Substitutions in a nanobody directed at a clostridial DUF3846 protein

A phenylalanine on a strand near the target's C terminus marks the site considered here, a surface of hydrophobic and charged side chains on a DUF3846 domain-containing protein from Clostridia. The binder is a 126-residue nanobody. All structures and outcomes are computed, with a predicted interface, not an experiment, deciding each comparison.

Target sequence (possibly one domain of the protein): MNTYEVTITETLERKIEVEAESVEEAQRRVKEGWENSDYILLPDDFSDVNFSTKEIGNQKIKVVLLEPGKIARTAEIGTSLKDLQEIVDGYIETAHFFDEPVCLVCNEEGKVRELPINRGIYDKNKKLIDVIVGTAFICDCSGEEFGSLSDEQIKKYTKELMYPEKFYFNGNEIVGKKFNPNNREHER

Starting nanobody: QVQLVESGGGLVQAGGSLRLSCAASGNISGINVTGWYRQTPGSQRELVATILRIGGRNAGNTNYVDSVKGRFTISGDNAKNTVYLQMSSLKPEDTAVYYCNLNAISTGGDLEYEYWGQGTQVTVSS

Backbone model:
Amino acid sequence: MNTYEVTITETLERKIEVEAESVEEAQRRVKEGWENSDYILLPDDFSDVNFSTKEIGNQKIKVVLLEPGKIARTAEIGTSLKDLQEIVDGYIETAHFFDEPVCLVCNEEGKVRELPINRGIYDKNKKLIDVIVGTAFICDCSGEEFGSLSDEQIKKYTKELMYPEKFYFNGNEIVGKKFNPNNREHER
Amino acid sequence: QVQLVESGGGLVQAGGSLRLSCAASGNISGINVTGWYRQTPGSQRELVATILRIGGRNAGNTNYVDSVKGRFTISGDNAKNTVYLQMSSLKPEDTAVYYCNLNAISTGGDLEYEYWGQGTQVTVSS
Repeated sequence: MNTYEVTITETLERKIEVEAESVEEAQRRVKEGWENSDYILLPDDFSDVNFSTKEIGNQKIKVVLLEPGKIARTAEIGTSLKDLQEIVDGYIETAHFFDEPVCLVCNEEGKVRELPINRGIYDKNKKLIDVIVGTAFICDCSGEEFGSLSDEQIKKYTKELMYPEKFYFNGNEIVGKKFNPNNREHER
Repeated sequence: QVQLVESGGGLVQAGGSLRLSCAASGNISGINVTGWYRQTPGSQRELVATILRIGGRNAGNTNYVDSVKGRFTISGDNAKNTVYLQMSSLKPEDTAVYYCNLNAISTGGDLEYEYWGQGTQVTVSS
């Protein structure tokens, strides 16, 4: 069972003859008349109808999935609001941390709800600007809807965000330390 | 704007205990270092203890000045947006005005803004 959005577009047409000194004046006069309700198009003015359809909420997109305490991985996820909310465990928030139209999607209330620490977000100078909590994913956001990352983007962001982090205050600044959850070695 | 309100100070005999509270009001960034400083007349404020918080969660290490290690404990209560300093085995040397301080992280990783409470007096009699 799939969900679709169908847009119905009806075209009403009426030809109006006017006398004017120019094309521009003629159009202006008719437009002003229309704005003043001198011309009200009716069902008899119907000339055409078009239907456009798109499938919603059943497409899958390829993303980089970031889970607290786990190595980044590729995933295919559904794009319905319900699918996205199940992934982040709540209402979604979209953040634009990257130099291209790529988004990080996470839980809107993750910090208030005290979800587990995931990873830090750093600017181009390697300064920590935010910390992501709870499960998040990286996707394309160049269009009106979330889309799949390219294979090159998957490789890029999986590498850049591969490891989860722990955070500490060293007396001067907040520092993130990456760790490999598959290693048995204890690290600070 | 953020306002910090301290409470819990007072007079106590040496060896006694007090718990200071710092309640924060207003909007706080999701990443901050909250802590306690103390000051005696004629001296600079001294760091006493700090705690790293992310979204009200105690997410990192605590720091203590050496003179209070083992006697003081800093903690947070996320439901009340409050940070506590539990002071035990108090000494006359701990007599000071205690200030709550909050530093929130800004764009670029530097702390952007700093808030101070008005202070609460702790007096430890011999």

Numbering is sequential along each chain and follows no antibody scheme. The phenylalanine is target Phe169, against which binder Val33 initially lies. Substitutions are always in the binder, and each design is built on and compared with the reference, the best sequence up to that point.

Design 1. Against the target, the G55L/I105V/T107E variant is predicted to perform worse than the starting nanobody. There, Gly55 (CDR2) grazes target Lys111 and Glu114, while in CDR3 Ile105 rests on target Leu128 and Thr107 brushes Ile129. The variant has no reliable modelled pose, so the loss cannot be traced to one substitution.

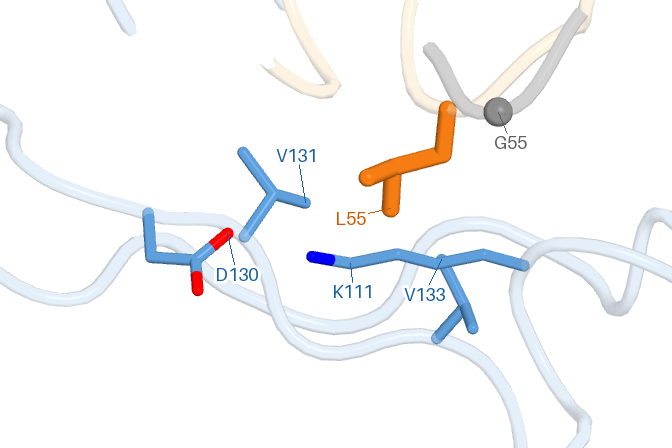
G55L near target Lys111, Asp130, Val131 and Val133, with the old side chain gray, the new one orange and target residues blue. The close-ups each come from a single predicted structure, whose polar contacts are dashed; the description keeps to bonds found in a majority of the models.

Design 2. I31P/L52A/G108Q impairs predicted binding and yields no dependable pose. In the reference, Ile31 (CDR1) contacts target Asp130 and Val131, Leu52 (CDR2) covers Phe167, Tyr168 and Ile174, and Gly108 (CDR3) skims Lys127 to Ile129. Replacing the branched side chains plausibly removes hydrophobic packing.

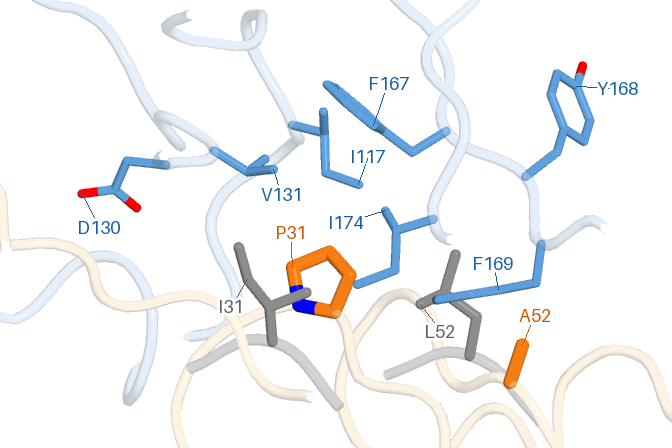
I31P and L52A with target Asp130, Val131, Phe167, Tyr168 and Ile174.

Design 3. The V33A variant is predicted to bind far better and becomes the reference. Val33 (CDR1) lies against target Phe169 and Ile174, whereas alanine retains only Phe169. Binder Ile31 gains target Phe167, Ile54 exchanges Phe167 for Lys111, and Arg57 packs against Glu114. The smaller side chain may let the surrounding loops seat more favorably.

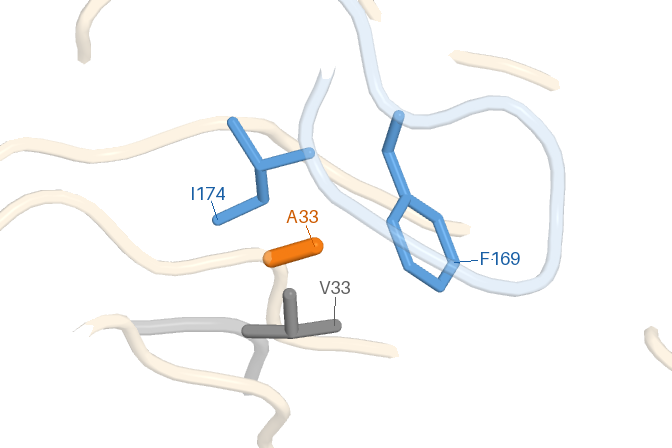
V33A with target Phe169 and Ile174.

Design 4. In the I31F variant, the modelled hold on the target is much weaker. The ring keeps isoleucine's contacts with target Val131, Phe167 and Ile174 and adds Ile117. However, binder Leu52 loses target Ile174 and binder Ile105 loses Ile129, suggesting that the extra bulk displaces other parts of the interface.

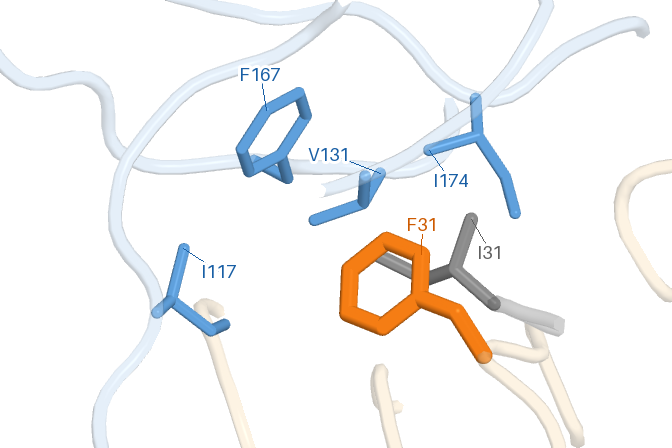
I31F with target Ile117, Val131, Phe167 and Ile174.

Design 5. S29L/D110L/E112Y is predicted to perform worse than the reference. Leu29 (CDR1) gives up serine's marginal contact with target Lys111, and CDR3 position 110 has no stable partner before or after. Tyr112 removes a like-charge approach to target Glu173 but only grazes Asn172. The added hydrophobic groups find little to cover, though the contacts do not clearly explain the loss.

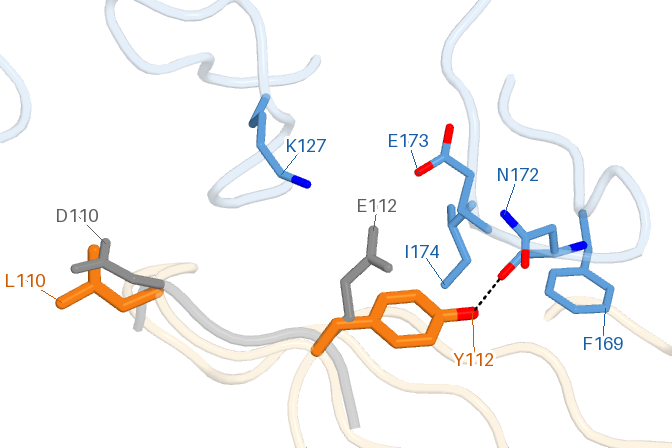
E112Y and D110L near target Lys127, Asn172 and Glu173.

Design 6. A33V/S106D/G109S greatly impairs predicted binding, and no pose is assigned with confidence. CDR3 residues Ser106 and Gly109 make only glancing contact with target Ile129 in the reference. Restoring valine beside target Phe169 reverses the gain of design 3 and probably contributes.

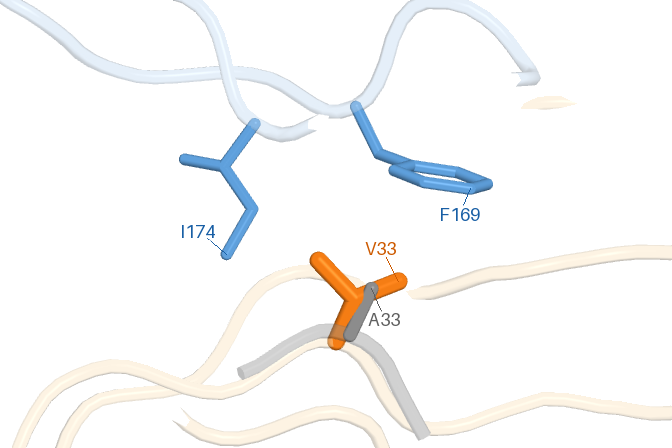
A33V with target Phe169 and Ile174.

Design 7. The I54D/R57N/G109A variant is predicted to bind far worse and is dropped. In CDR2, Asp54 keeps target Ile117 but loses Lys111, and Asn57 merely brushes the Glu114 that arginine packs against. Ala109 loses touch with target Ile129. A new backbone hydrogen bond from binder Gly55 to target Glu114 does not compensate, perhaps because a carboxylate beside Ile117 is costly to desolvate.

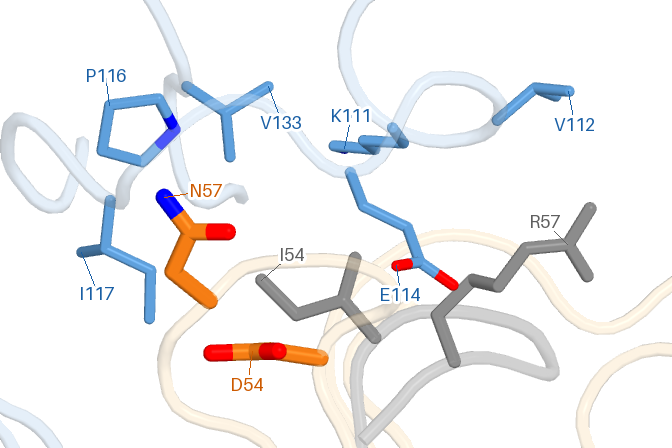
I54D and R57N with target Lys111, Glu114, Pro116 and Ile117.

Design 8. In the S29L/I54V/R57K variant, the predicted hold is weaker. Val54 still meets target Lys111 and Ile117, Lys57 still meets Glu114, and the light contact at position 29 moves from Lys111 to Val112. These nearly unchanged contacts leave the decline unexplained.

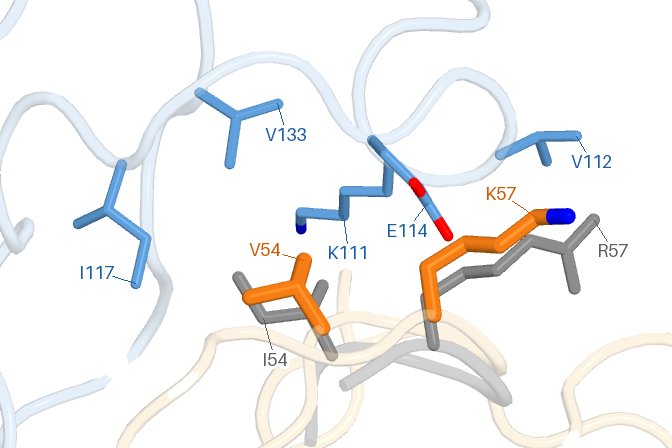
I54V and R57K with target Lys111, Glu114 and Ile117.

Design 9. A33E/N103Y/L111Y performs far worse than the reference in the prediction, with no trustworthy pose. Binder Ala33 and Asn103 (CDR3) both abut target Phe169 in the reference, while binder Leu111 grazes target Lys127. A charge and a large ring may overcrowd the space around Phe169.

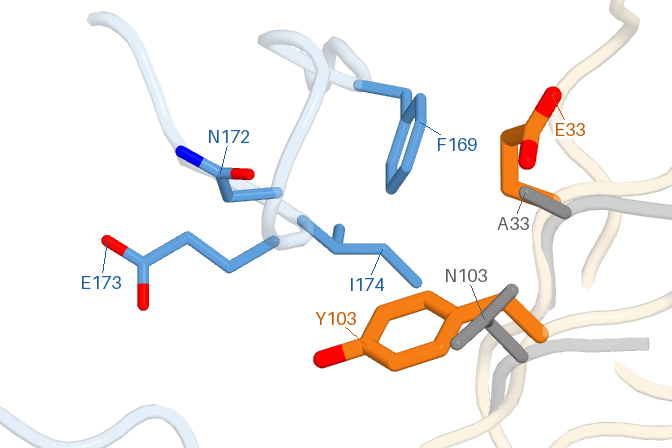
N103Y and A33E near target Phe169 and Ile174.

Design 10. S29V/I54L/G108L impairs predicted binding. Leu54 leaves target Lys111 and Ile117 for Glu114 and Val133, and Val29 loses contact. Leu108 only skims target Glu93, Phe97, Lys111 and Asp130, although binder Thr107 gains packing on Lys111. The shift at position 54 suggests that side-chain shape matters as well as hydrophobicity.

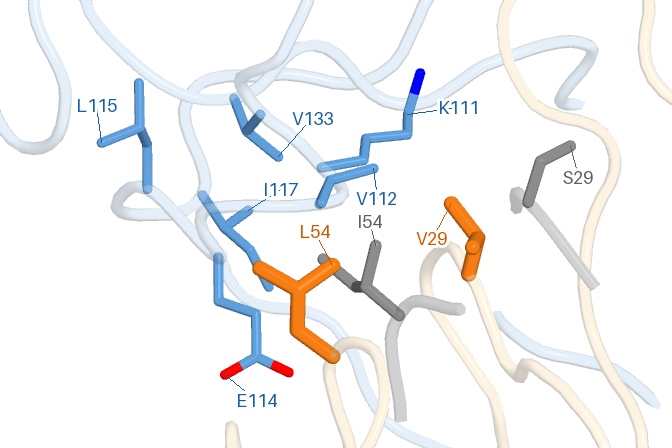
I54L and S29V near target Lys111, Glu114, Ile117 and Val133.

Design 11. The G30S/S106G/G109S variant is predicted to bind better and is kept as the reference. Positions 30 and 106 still just touch target Lys111 and Ile129, respectively, and Ser109 has no stable partner. Binder Ile31 trades target Phe167 and Ile174 for Asp130, while Ile54 trades Lys111 for Phe167. The benefit may be indirect, through loop conformation, and no single substitution can be credited.

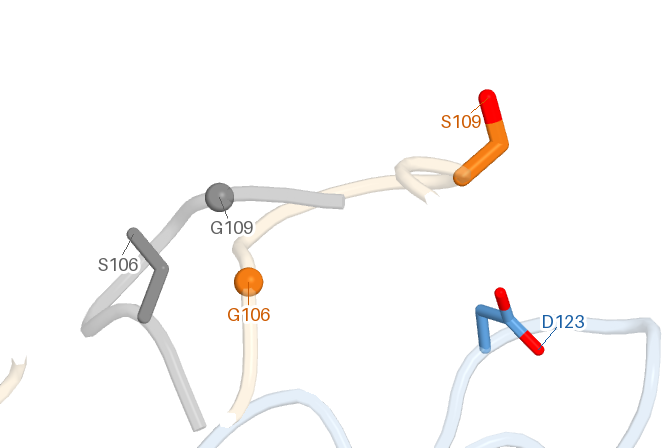
S106G and G109S with target Asp123.

Design 12. In the G56K/A104S/D110G variant, the predicted hold is stronger, and it becomes the reference. None of the replaced residues has a stable target contact. Lys56 (CDR2) now lies along target Val112 and Glu114 and forms a backbone hydrogen bond with Lys111. Ser104 brushes target Ile174, and Gly110 skims Lys127 to Ile129. Binder Gly108 gains a backbone hydrogen bond with target Ile129, which Ile105 no longer packs against, and Ile31 regains Ile174. Both CDR2 and CDR3 may therefore contribute.

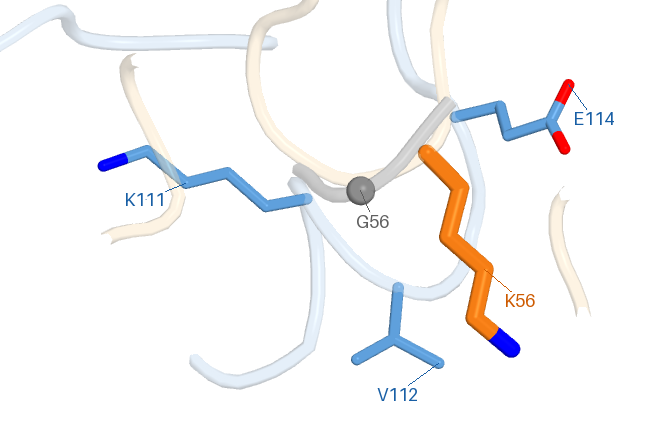
G56K with target Lys111, Val112 and Glu114.

Design 13. Against the target, I31L/K56G/G106D is predicted to perform far worse than the reference. Leu31 keeps target Val131 and Ile174 but loses Asp130. Gly56 forfeits the Lys111 hydrogen bond and lysine's packing, and only grazes Glu114. Asp106 remains marginal at target Ile129. The lost CDR1 and CDR2 contacts are the likeliest causes.

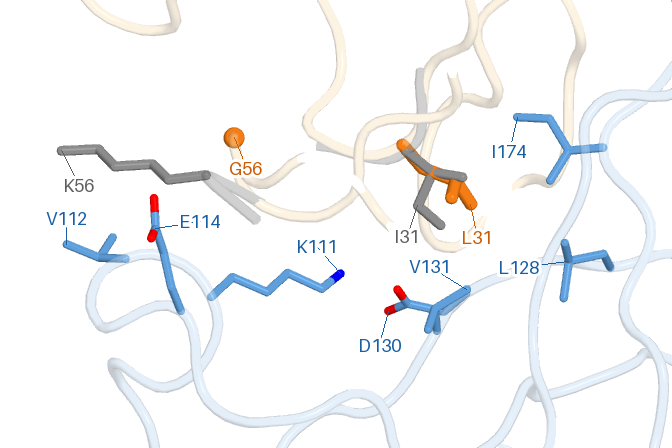
I31L and K56G with target Lys111, Val112, Glu114, Asp130, Val131 and Ile174.

Design 14. G55S/K56S/G108R strongly impairs predicted binding. Ser55 settles against target Lys111 and Glu114, but Ser56 retains only a slight touch on Glu114, and binder Arg57 loses its hydrogen bond to that residue's backbone and its packing on Ile117. Arg108 reaches target Ala95 and Phe97 without glycine's backbone bond to Ile129. Disruption of CDR2 may outweigh the new packing.

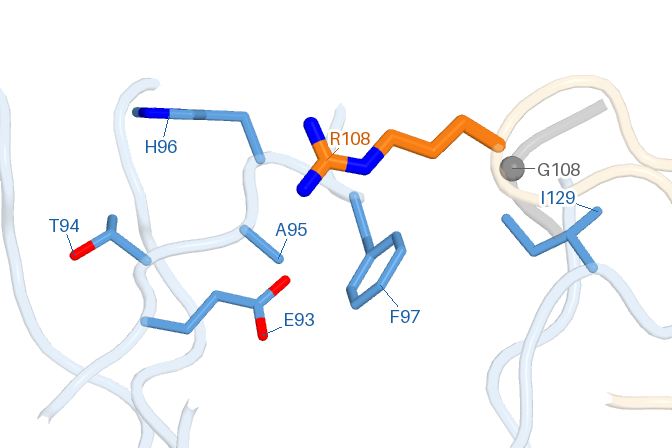
G108R with target Glu93, Ala95, Phe97 and Ile129.

Design 15. The I54T/G108F/L111F variant is discarded, as it is predicted to bind far worse. Thr54 keeps target Ile117 but loses Val131 and Phe167. Phe108 covers target Glu93, Ala95 and Phe97 and exchanges the backbone bond with Ile129 for one to Asp130, while binder Phe111 has no stable partner. Binder Lys56 also releases target Lys111 and Val112, so weakened CDR2 contacts again accompany the loss.

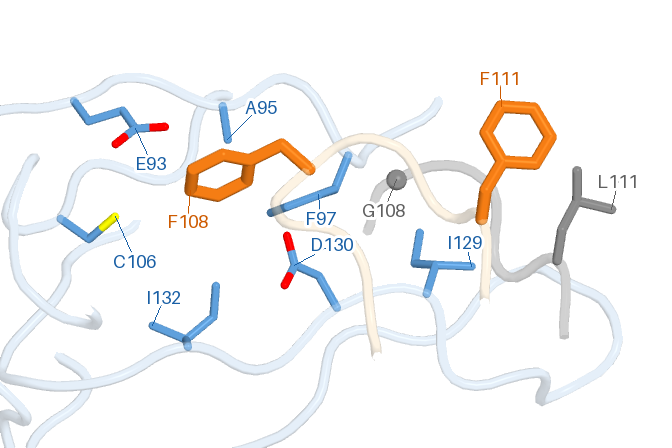
G108F and L111F with target Glu93, Ala95, Phe97, Ile129 and Asp130.

Design 16. In the L52Y/R57V/G106I variant, the predicted hold is much weaker and the pose is uncertain. Tyrosine may be too large for leucine's place against target Phe167, Tyr168 and Ile174. Valine lacks the reach and donor groups of Arg57, which engages target Glu114 and Ile117, and Ile106 adds bulk where glycine grazes target Ile129.

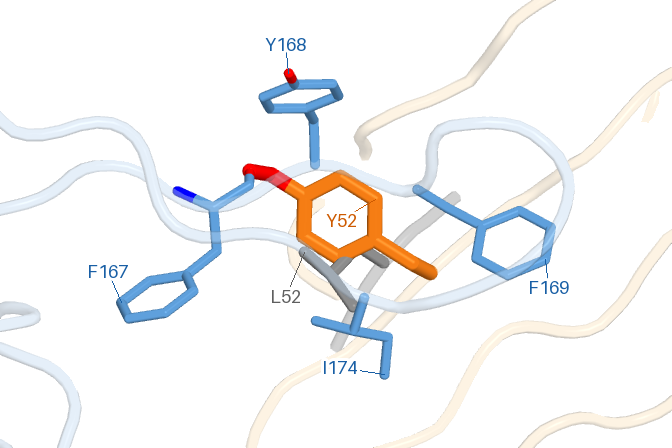
L52Y with target Phe167, Tyr168 and Ile174.

Design 17. N32R/N58T/G108R is predicted to perform better than the reference and replaces it. Position 32 (CDR1) still only brushes target Ile174, and position 58 (CDR2) remains without a stable partner. Arg108 forms salt bridges with target Glu93 and Asp130, packs against Ala95 and Phe97, and preserves the backbone bond to Ile129. It is the probable source of the gain, although it is not tested alone. The same arginine lacks these polar contacts in design 14, where positions 55 and 56 also change.

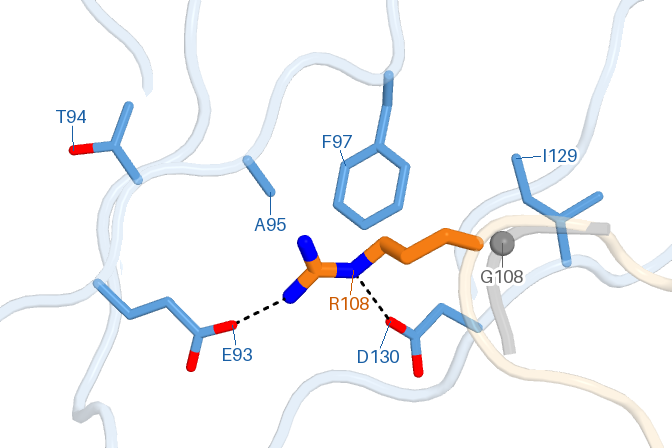
G108R with target Glu93, Ala95, Phe97, Ile129 and Asp130.

Design 18. S30I/I31V/K56Y greatly impairs predicted binding. Ile30 replaces serine's hydrogen bond to target Lys111 with packing, and Val31 abandons Asp130, Val131 and Ile174 for Lys111. Tyr56 bonds through its backbone to target Glu114 but loses Lys111 and Val112. Binder Ile54 and Arg57 also lose target Phe167 and Ile117, respectively. New framework contacts from binder Leu47 and Asn61 suggest a shifted pose.

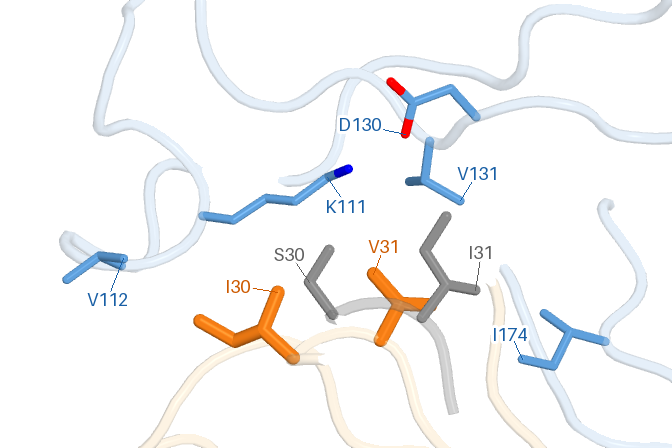
I31V and S30I with target Lys111, Asp130, Val131 and Ile174.

Design 17 is the best overall, combining the substitutions of designs 3, 11, 12 and 17. Its modelled interface is confident, and it is predicted to bind far better than the starting nanobody.

Final nanobody: QVQLVESGGGLVQAGGSLRLSCAASGNISSIRATGWYRQTPGSQRELVATILRIGKRTAGNTNYVDSVKGRFTISGDNAKNTVYLQMSSLKPEDTAVYYCNLNSIGTRSGLEYEYWGQGTQVTVSS

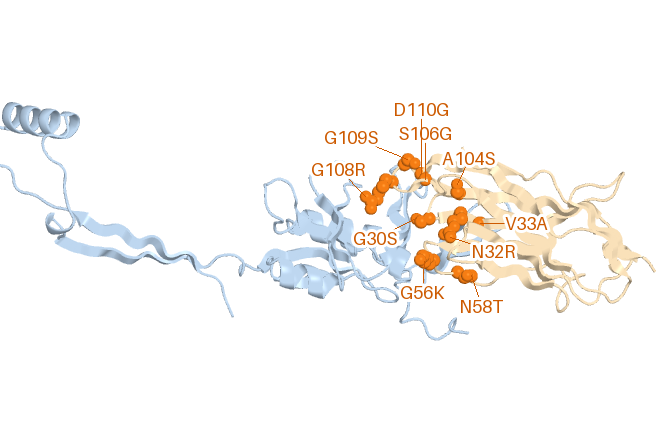
The final complex, with the target pale blue, the binder pale orange and side chains that differ from the start as orange spheres.

For this target, the predictions favor closely fitted aliphatic side chains on the hydrophobic surface. Binder position 33 is best as alanine against target Phe169, which binder Thr50 and Asn103 also contact. Binder Ile31, Leu52, Ile54 and Ile105 together cover target Ile117, Leu128, Val131, Phe167, Tyr168 and Ile174.

Around that core, the predictions favor long basic side chains and hydrogen bonds. Binder Lys56 and Arg57 run along target Lys111 to Leu115, and binder Ser30 bonds to Lys111. In CDR3, Arg108 pairs with target Glu93 and Asp130, while the loop's backbone bonds to Lys127 and Ile129.

The models disfavor added bulk at binder positions 31 and 33, where the evidence includes single substitutions. Replacing Leu52, Ile54, Lys56 or Arg57, even conservatively where tried, and adding large hydrophobic groups at peripheral positions 29 and 111 also appear best avoided, although these changes occur only in combination.